Redesigning a minibinder against a Bacillales FHA domain-containing protein

A tyrosine sitting in a loop is the most distinctive residue of this site, on an FHA domain-containing protein from Bacillales. Around it are a methionine, a proline, several threonines and many charged side chains. The binder is a 63-residue minibinder that faces the site with two helices.

Target sequence: MIRKGKYAIHNGSEYSFSPLEHKSIRLISNKHADLSQGFKHLDENIYIKNVSVEEVDLFKINSKAIYKGEVFPASEERRTGKVLLDTTNTELAKKMGFQRTDKYMYSKSVEWDEVEIIEERKPYTLD

Starting binder: NKRPLTEDERYELLGKIDFLENEIEELIEEIEKTKSGKEKMKKIKFLFKLIEFLKDVIRRAKQ

Structure prediction before any mutation:
Amino acid sequence: MIRKGKYAIHNGSEYSFSPLEHKSIRLISNKHADLSQGFKHLDENIYIKNVSVEEVDLFKINSKAIYKGEVFPASEERRTGKVLLDTTNTELAKKMGFQRTDKYMYSKSVEWDEVEIIEERKPYTLD
Amino acid sequence: NKRPLTEDERYELLGKIDFLENEIEELIEEIEKTKSGKEKMKKIKFLFKLIEFLKDVIRRAKQ
């Protein structure tokens, strides 16, 4: 499990969201029980609630991995289930055997037991 | 080119966009701290182009 993305805390619960105009956001839930918390059913297992940005704490999670003493952005590679490390640092990438996928883009697929995952959380301000 | 993206392909492209956006934010922070960032600014400009390319791939693929 490697978390990444933007989240909102509203009334003690964590939600993903999409921004709206005029300092509002749309909270997104997959929980039917949130109907009792002012969410509306949109489709299938999707429930939404529009709130002011002042009603939430916004944060962004950028997960990283410690790999052989260095820290890299990390994600889960869906095809293999392994950890995908990314960097734009050419010198470090060459030193550590990363594959070039574009100018300034380097990646390496590694096993879960080769890394320690770190969740970096930062406050996030809309706009 | 014109074929639909698989869910895995779309997920991967969105993940690369997110990674590049985070790298740009870090570079901007470094430029602000050092007051010297000519090479970092060149890198940022290229990363913005790459982000736009990836977004365009997603848009053109049609659901």

All structures and outcomes here are computed predictions, and none has been checked at the bench.

In the starting model, helix 1 of the binder runs from the target's R78 and R79, across P73, D86, T87 and T88, to K60, N62, K64 and K122. Helix 2 lies against the target's T88, K103, Y104 and M105. Each mutant is built on and compared with the best design so far, which I call the template. Replacements always refer to the binder.

Mutant 1. K43N versus the template: a large predicted advantage to the template. K43, in helix 2, hydrogen bonds to the target's T88, including its backbone, and packs against T88 and Y104. With asparagine, the binder has no reliable docked position, so there are no new contacts to read. Asparagine is neutral and much shorter than lysine, and it probably cannot reach the same partners.

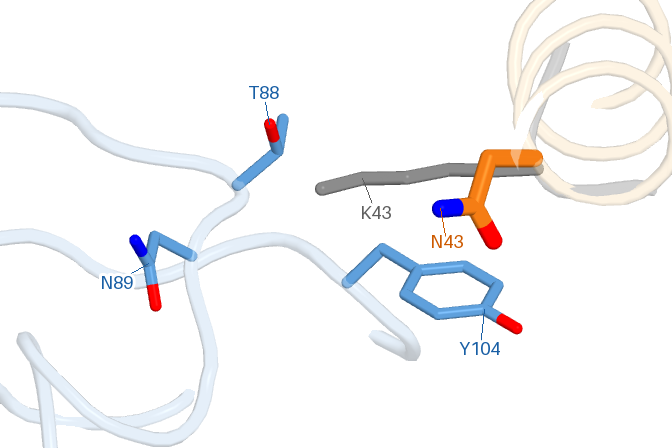
K43N, laid onto the template's pose near T88, N89 and Y104, with the old side chain in gray, the new one in orange and target residues in blue. Throughout, dashed lines are the polar contacts of just the one model drawn; the text counts only contacts that most of the models share.

Mutant 2. With K43R, binding is expected to fall far below that of the template. Arginine keeps the positive charge and has ample reach, yet again the binder cannot be placed with confidence. Charge alone is evidently not enough. My inference from both replacements is that this pose suits lysine's slender chain and compact amino group, which can approach the target's T88 in a way that a short amide or a broad guanidinium cannot. K43 stays.

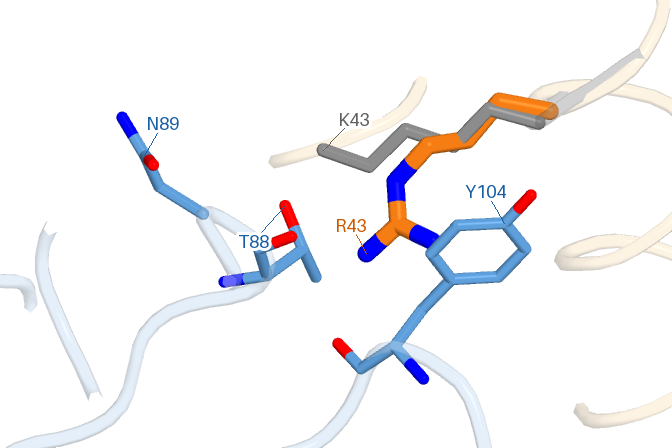
K43R, laid onto the template's pose beside target T88, N89 and Y104.

Mutant 3. The predicted effect of E23P is improved engagement of the target. E23, in helix 1, both hydrogen bonds to and packs against the target's T88, whereas proline keeps only the packing. The pose also shifts. The binder's K16 gains a hydrogen bond to the backbone of target T101, plus packing and a salt bridge with D102. Meanwhile, binder L20 leaves target M105, N22 loses its hydrogen bond to K60, and K43 loses its bond to the T88 backbone. Proline usually strains a helix because it has no backbone NH to donate, so the gain may come from the new seating more than from the ring itself. This mutant becomes the template.

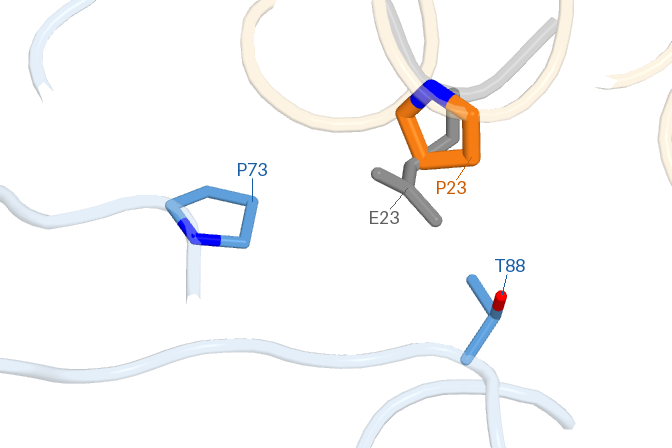
E23P with target residues P73 and T88.

Mutant 4. Predicted binding worsens with Y11F. Y11, in helix 1, packs against the target's R78, while phenylalanine only grazes it. The binder's N22 regains its hydrogen bond to target K60, but that does not compensate. Aromatic rings commonly stack on arginine, and since only the hydroxyl is removed here, it may help hold the ring in place at this polar edge of the site. The template keeps Y11.

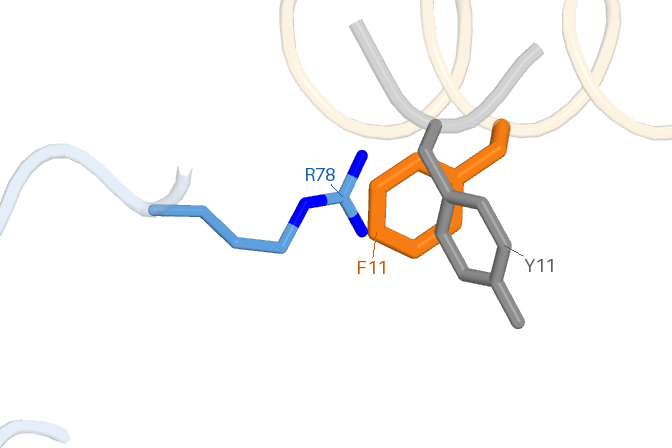
Y11F next to target R78.

Mutant 5. The model gives essentially unaltered binding for D8S. In this template, D8 near the start of helix 1 only brushes the target's R79, and serine makes no lasting contact, so there is little to lose directly. The packing of binder Y11 on target R78 also disappears, which warns us that this contact alone may not explain the Y11F result. The replacement is not carried forward.

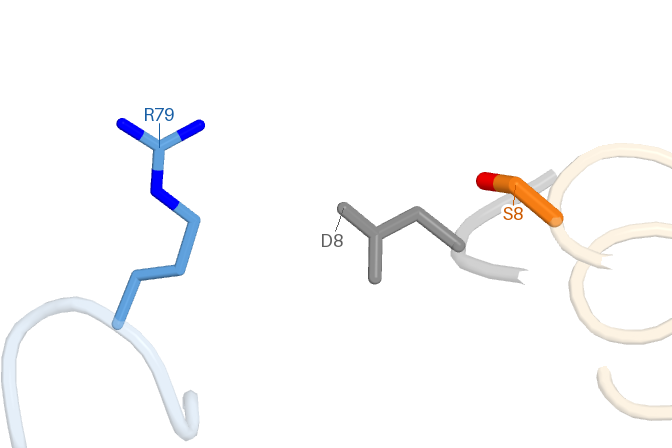
D8S and the target's R79.

Mutant 6. K49D versus the template: the predicted advantage goes to the mutant. Both lysine and aspartate pack against the target's Y104 from this helix 2 position. Elsewhere, binder L20 returns to target M105, and N22 loses its hydrogen bond to N62. It is tempting to credit the charge reversal, because the target's K103 is next to Y104, but no salt bridge appears and the contacts offer no clear explanation. D49 joins P23 in the template.

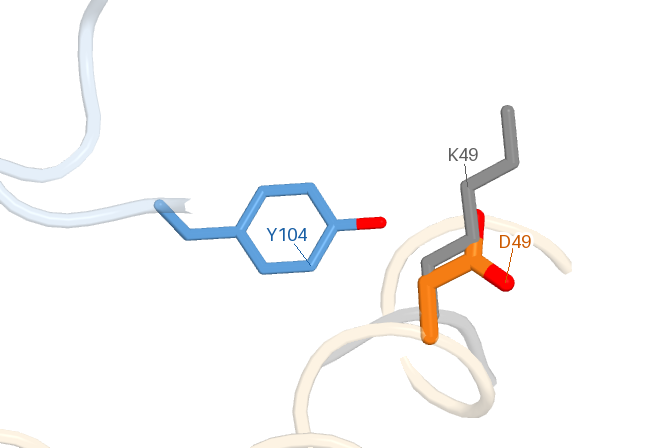
K49D against target Y104.

Mutant 7. With E12D, binding is expected to stay level with the template. E12, in helix 1, forms a salt bridge with the target's R79 in the starting design, but it has no steady partner in this template, and neither does the shorter aspartate. Binder N22 recovers its bond to target N62 while L20 slips off M105. Shortening an unengaged acid seems to matter little, and E12 stays.

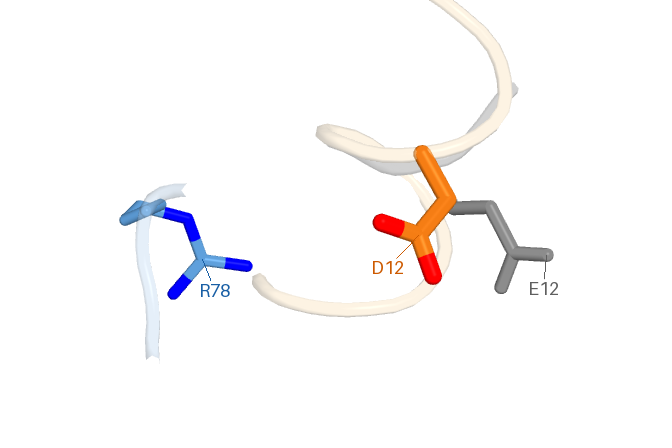
E12D in the vicinity of target R78.

Mutant 8. The computed effect of F19L is reduced engagement. F19 sits in the middle of helix 1 and packs against the target's P73, D86, T87, T88 and M105. Leucine retains only D86 and M105, and the binder's D18 also stops packing on target K4. Leucine is hydrophobic and good in helices, so the likely problem is size and shape: a flat aromatic ring spans this patch, while a smaller branched chain leaves much of it uncovered. F19 is retained.

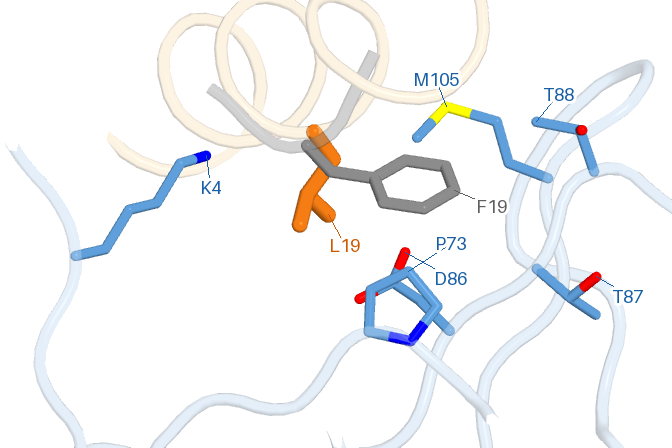
F19L among target residues K4, P73, D86, T87, T88 and M105.

Mutant 9. Binding is predicted to weaken with D8Y. In the current template, D8 forms a salt bridge with the target's R79, and tyrosine finds no stable contact in its place. Binder N22 gains hydrogen bonds to target K60 and N62, and L50 gains packing on T88, but D18 comes off K4 and L20 off M105. Losing the ion pair may contribute. However, serine is tolerated here in mutant 5, when D8 is hardly engaged, so the bulk of the ring or the wider rearrangement could matter as much. D8 stays.

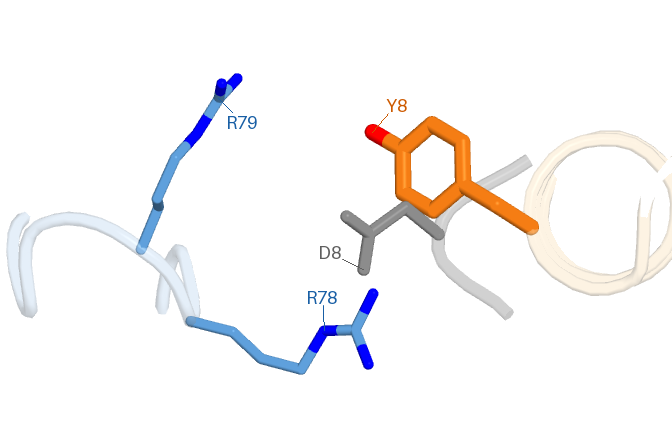
D8Y near target R78 and R79.

Mutant 10. For P23E together with L54K, the model gives improved binding. The restored glutamate in helix 1 only skims the target's P73 and T88, where proline packs on T88. Position 54, in helix 2, has no steady target contact as either leucine or lysine. Binder N22 now hydrogen bonds to target K60 and N62 and packs on N62, while D18 loses its packing and backbone hydrogen bond with K4, and L20 leaves M105. Removing proline may regularize helix 1, and lysine may suit position 54 if it faces solvent, but the two effects cannot be separated. The new template carries both replacements, so proline's earlier advantage does not make it a requirement.

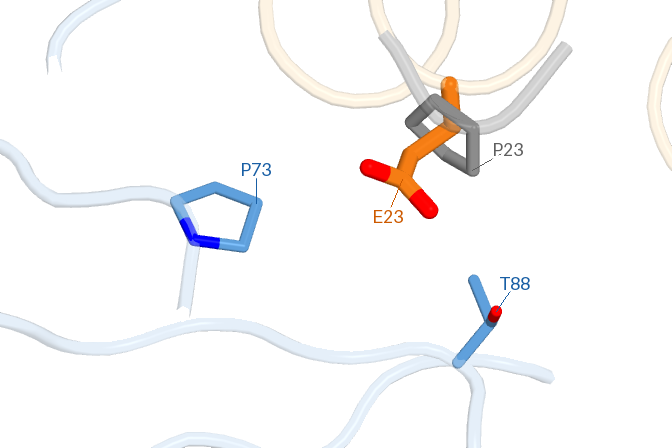
P23E, one of this mutant's two replacements, with target P73 and T88.

Mutant 11. F19K plus E26Q versus the template: a large predicted advantage to the template. K19 makes a salt bridge with the target's D86, hydrogen bonds to S75 and still packs on D86 and M105, but it gives up the ring's contacts with P73, T87 and T88. Further along helix 1, E26 has a hydrogen bond to target N62 and a salt bridge with K64, despite lying near the like-charged E120. Glutamine removes that repulsion but makes only glancing contact with K64. Binder L20 regains M105 and E23 re-engages T88, without rescuing the design. The F19L result suggests that losing the ring is part of the cost, though the share of each replacement is unknown. Neither is kept.

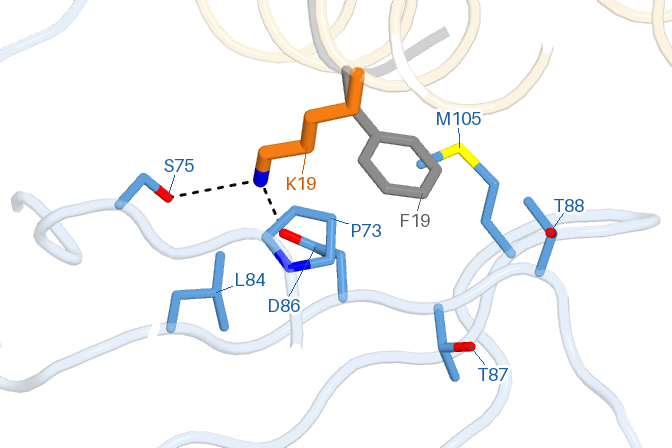
F19K with target P73, S75, L84, D86, T87, T88 and M105.

Mutant 12. With E7M, binding is expected to remain about level. E7, at the start of helix 1, forms a salt bridge with the target's R78, and methionine makes no persistent contact. An ion pair at the rim of an interface often contributes little because water competes for both charges, which may be the case here. The template is unchanged.

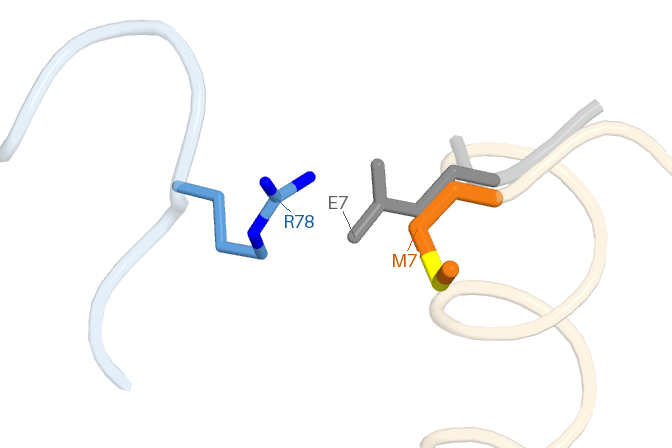
E7M beside target R78.

Mutant 13. The predicted effect of E7T is engagement comparable to the template's. Threonine also gives up the salt bridge to the target's R78 and gains nothing in exchange. A long hydrophobic residue and a small polar one give the same answer, which strengthens the inference that this bridge is dispensable. E7 stays, as neither offers a gain.

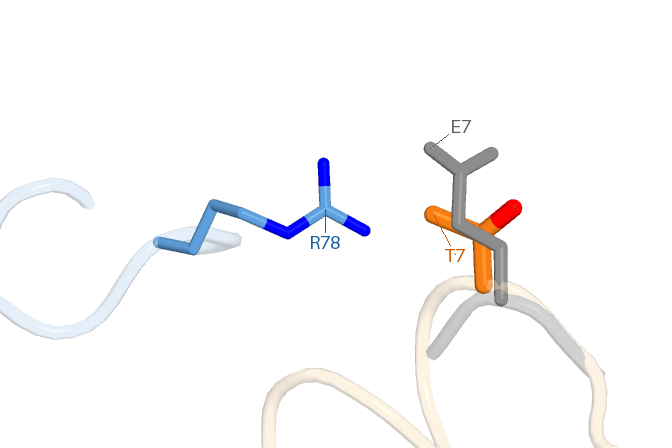
E7T beside target R78.

Mutant 14. Modelled binding worsens with R60F. The binder's R60, near the end of helix 2, forms a salt bridge with the target's D102, while phenylalanine finds no steady partner. Binder K16 also loses its hydrogen bond to the backbone of target T101, although E23 gains a hydrogen bond and packing with T88. Unlike the bridge from E7, this one appears to matter, perhaps because R60 and K16 hold the same stretch of target together. R60 is kept.

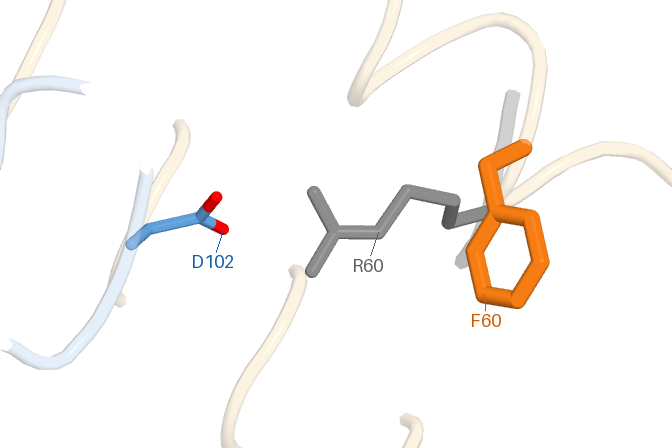
R60F and the target's D102.

Mutant 15. The model gives essentially unchanged binding for D49R. Arginine packs against the target's Y104, as aspartate does. This is informative because it restores a positive charge at no apparent cost, which argues against a simple electrostatic account of K49D, although the template has changed since then. D49 remains.

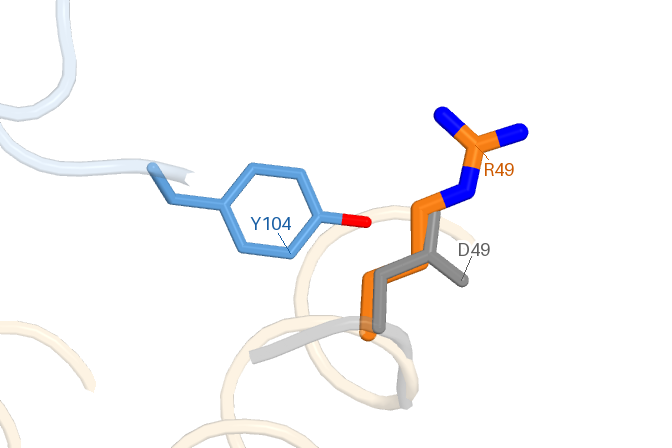
D49R against target Y104.

Mutant 16. F19G with F53L versus the template: the prediction favors the template by a wide margin. F19 covers the target's patch from P73 to T88 and reaches M105, while F53, in helix 2, packs along D102, K103, Y104 and M105. The double mutant has no dependable bound pose. Glycine removes a side chain entirely and tends to destabilize helices, and leucine offers less surface than phenylalanine. Since even F19L is unfavorable, F19G could account for much of this, and the cost of F53L alone is unknown. Both rings stay.

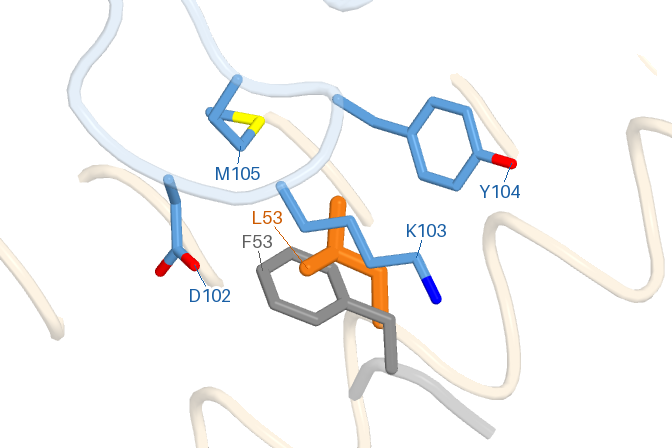
F53L, one of this mutant's two replacements, with target D102, K103, Y104 and M105.

Mutant 17. With Y11K and D18K together, binding is expected to drop sharply. In the template, these helix 1 residues respectively pack on the target's R78 and form a salt bridge with its K4. The mutant cannot be docked with confidence. Each replacement puts a positive charge where it would face another, so repulsion is a plausible cause, but I cannot assign the loss to either one. Both are discarded.

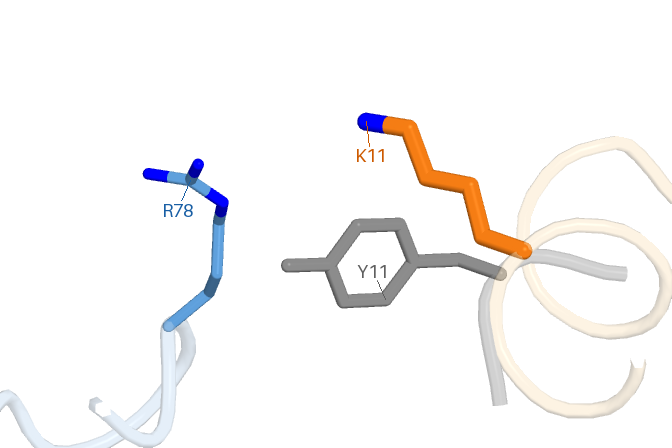
Y11K, made together with D18K, near target R78.

Mutant 18. The computed effect of D49Q is engagement on a par with the template. Glutamine keeps the packing against the target's Y104. Acidic, basic and neutral side chains all perform similarly here on this template, so the position seems permissive, and the earlier gain from K49D remains unexplained. D49 stays.

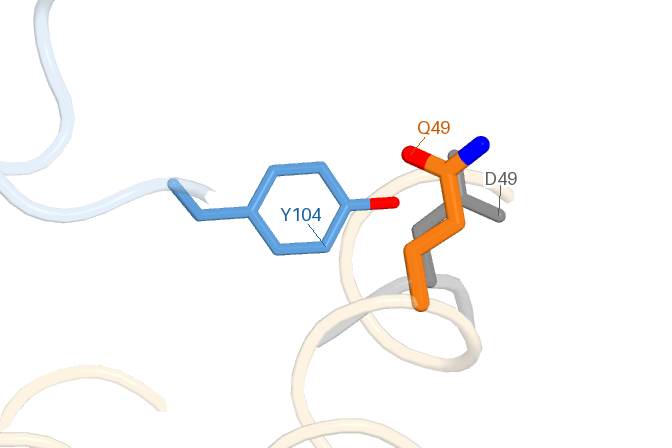
D49Q against target Y104.

The best design overall is mutant 10, which is predicted to bind far better than the starting binder and has a confidently modelled interface. Because position 23 returns to glutamate, it differs from the start only by K49D and L54K.

Final binder: NKRPLTEDERYELLGKIDFLENEIEELIEEIEKTKSGKEKMKKIKFLFDLIEFKKDVIRRAKQ

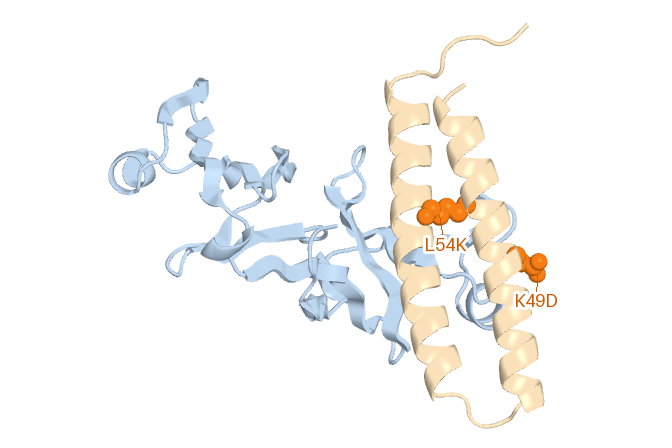
The whole final complex, with the target in pale blue, the binder in pale orange and the side chains that differ from the start as orange spheres.

So what does this target want? The predictions favor an aromatic center, with F19 covering the target's P73, D86, T87, T88 and M105. In the final model, binder F53 lies along target D102 to M105, and F46 and L50 pack on Y104, though none of those three is tested alone.

Around that center, the predictions favor complementary charges. Binder K16 and R60 meet the target's D102, while D18, E25, E26 and E29 pair with its K4, K60, K64 and K122, respectively, and N22 hydrogen bonds to K60 and N62. Of these binder residues, only R60 is tested singly. Tyrosine is preferred to phenylalanine at binder position 11, beside target R78. Lysine is strongly preferred at position 43 in the starting pose, although it has no steady contact in the final model. Positions 7, 12 and 49 tolerate some variation.

The predictions argue against shrinking F19, placing aromatic rings at binder positions 8 or 60, and turning lysines toward the target's R78 and K4 together. They also suggest judging a salt bridge by its surroundings: the one from E7 can go without a predicted penalty, while the new one from K19 does not save a mutant that has lost its central ring.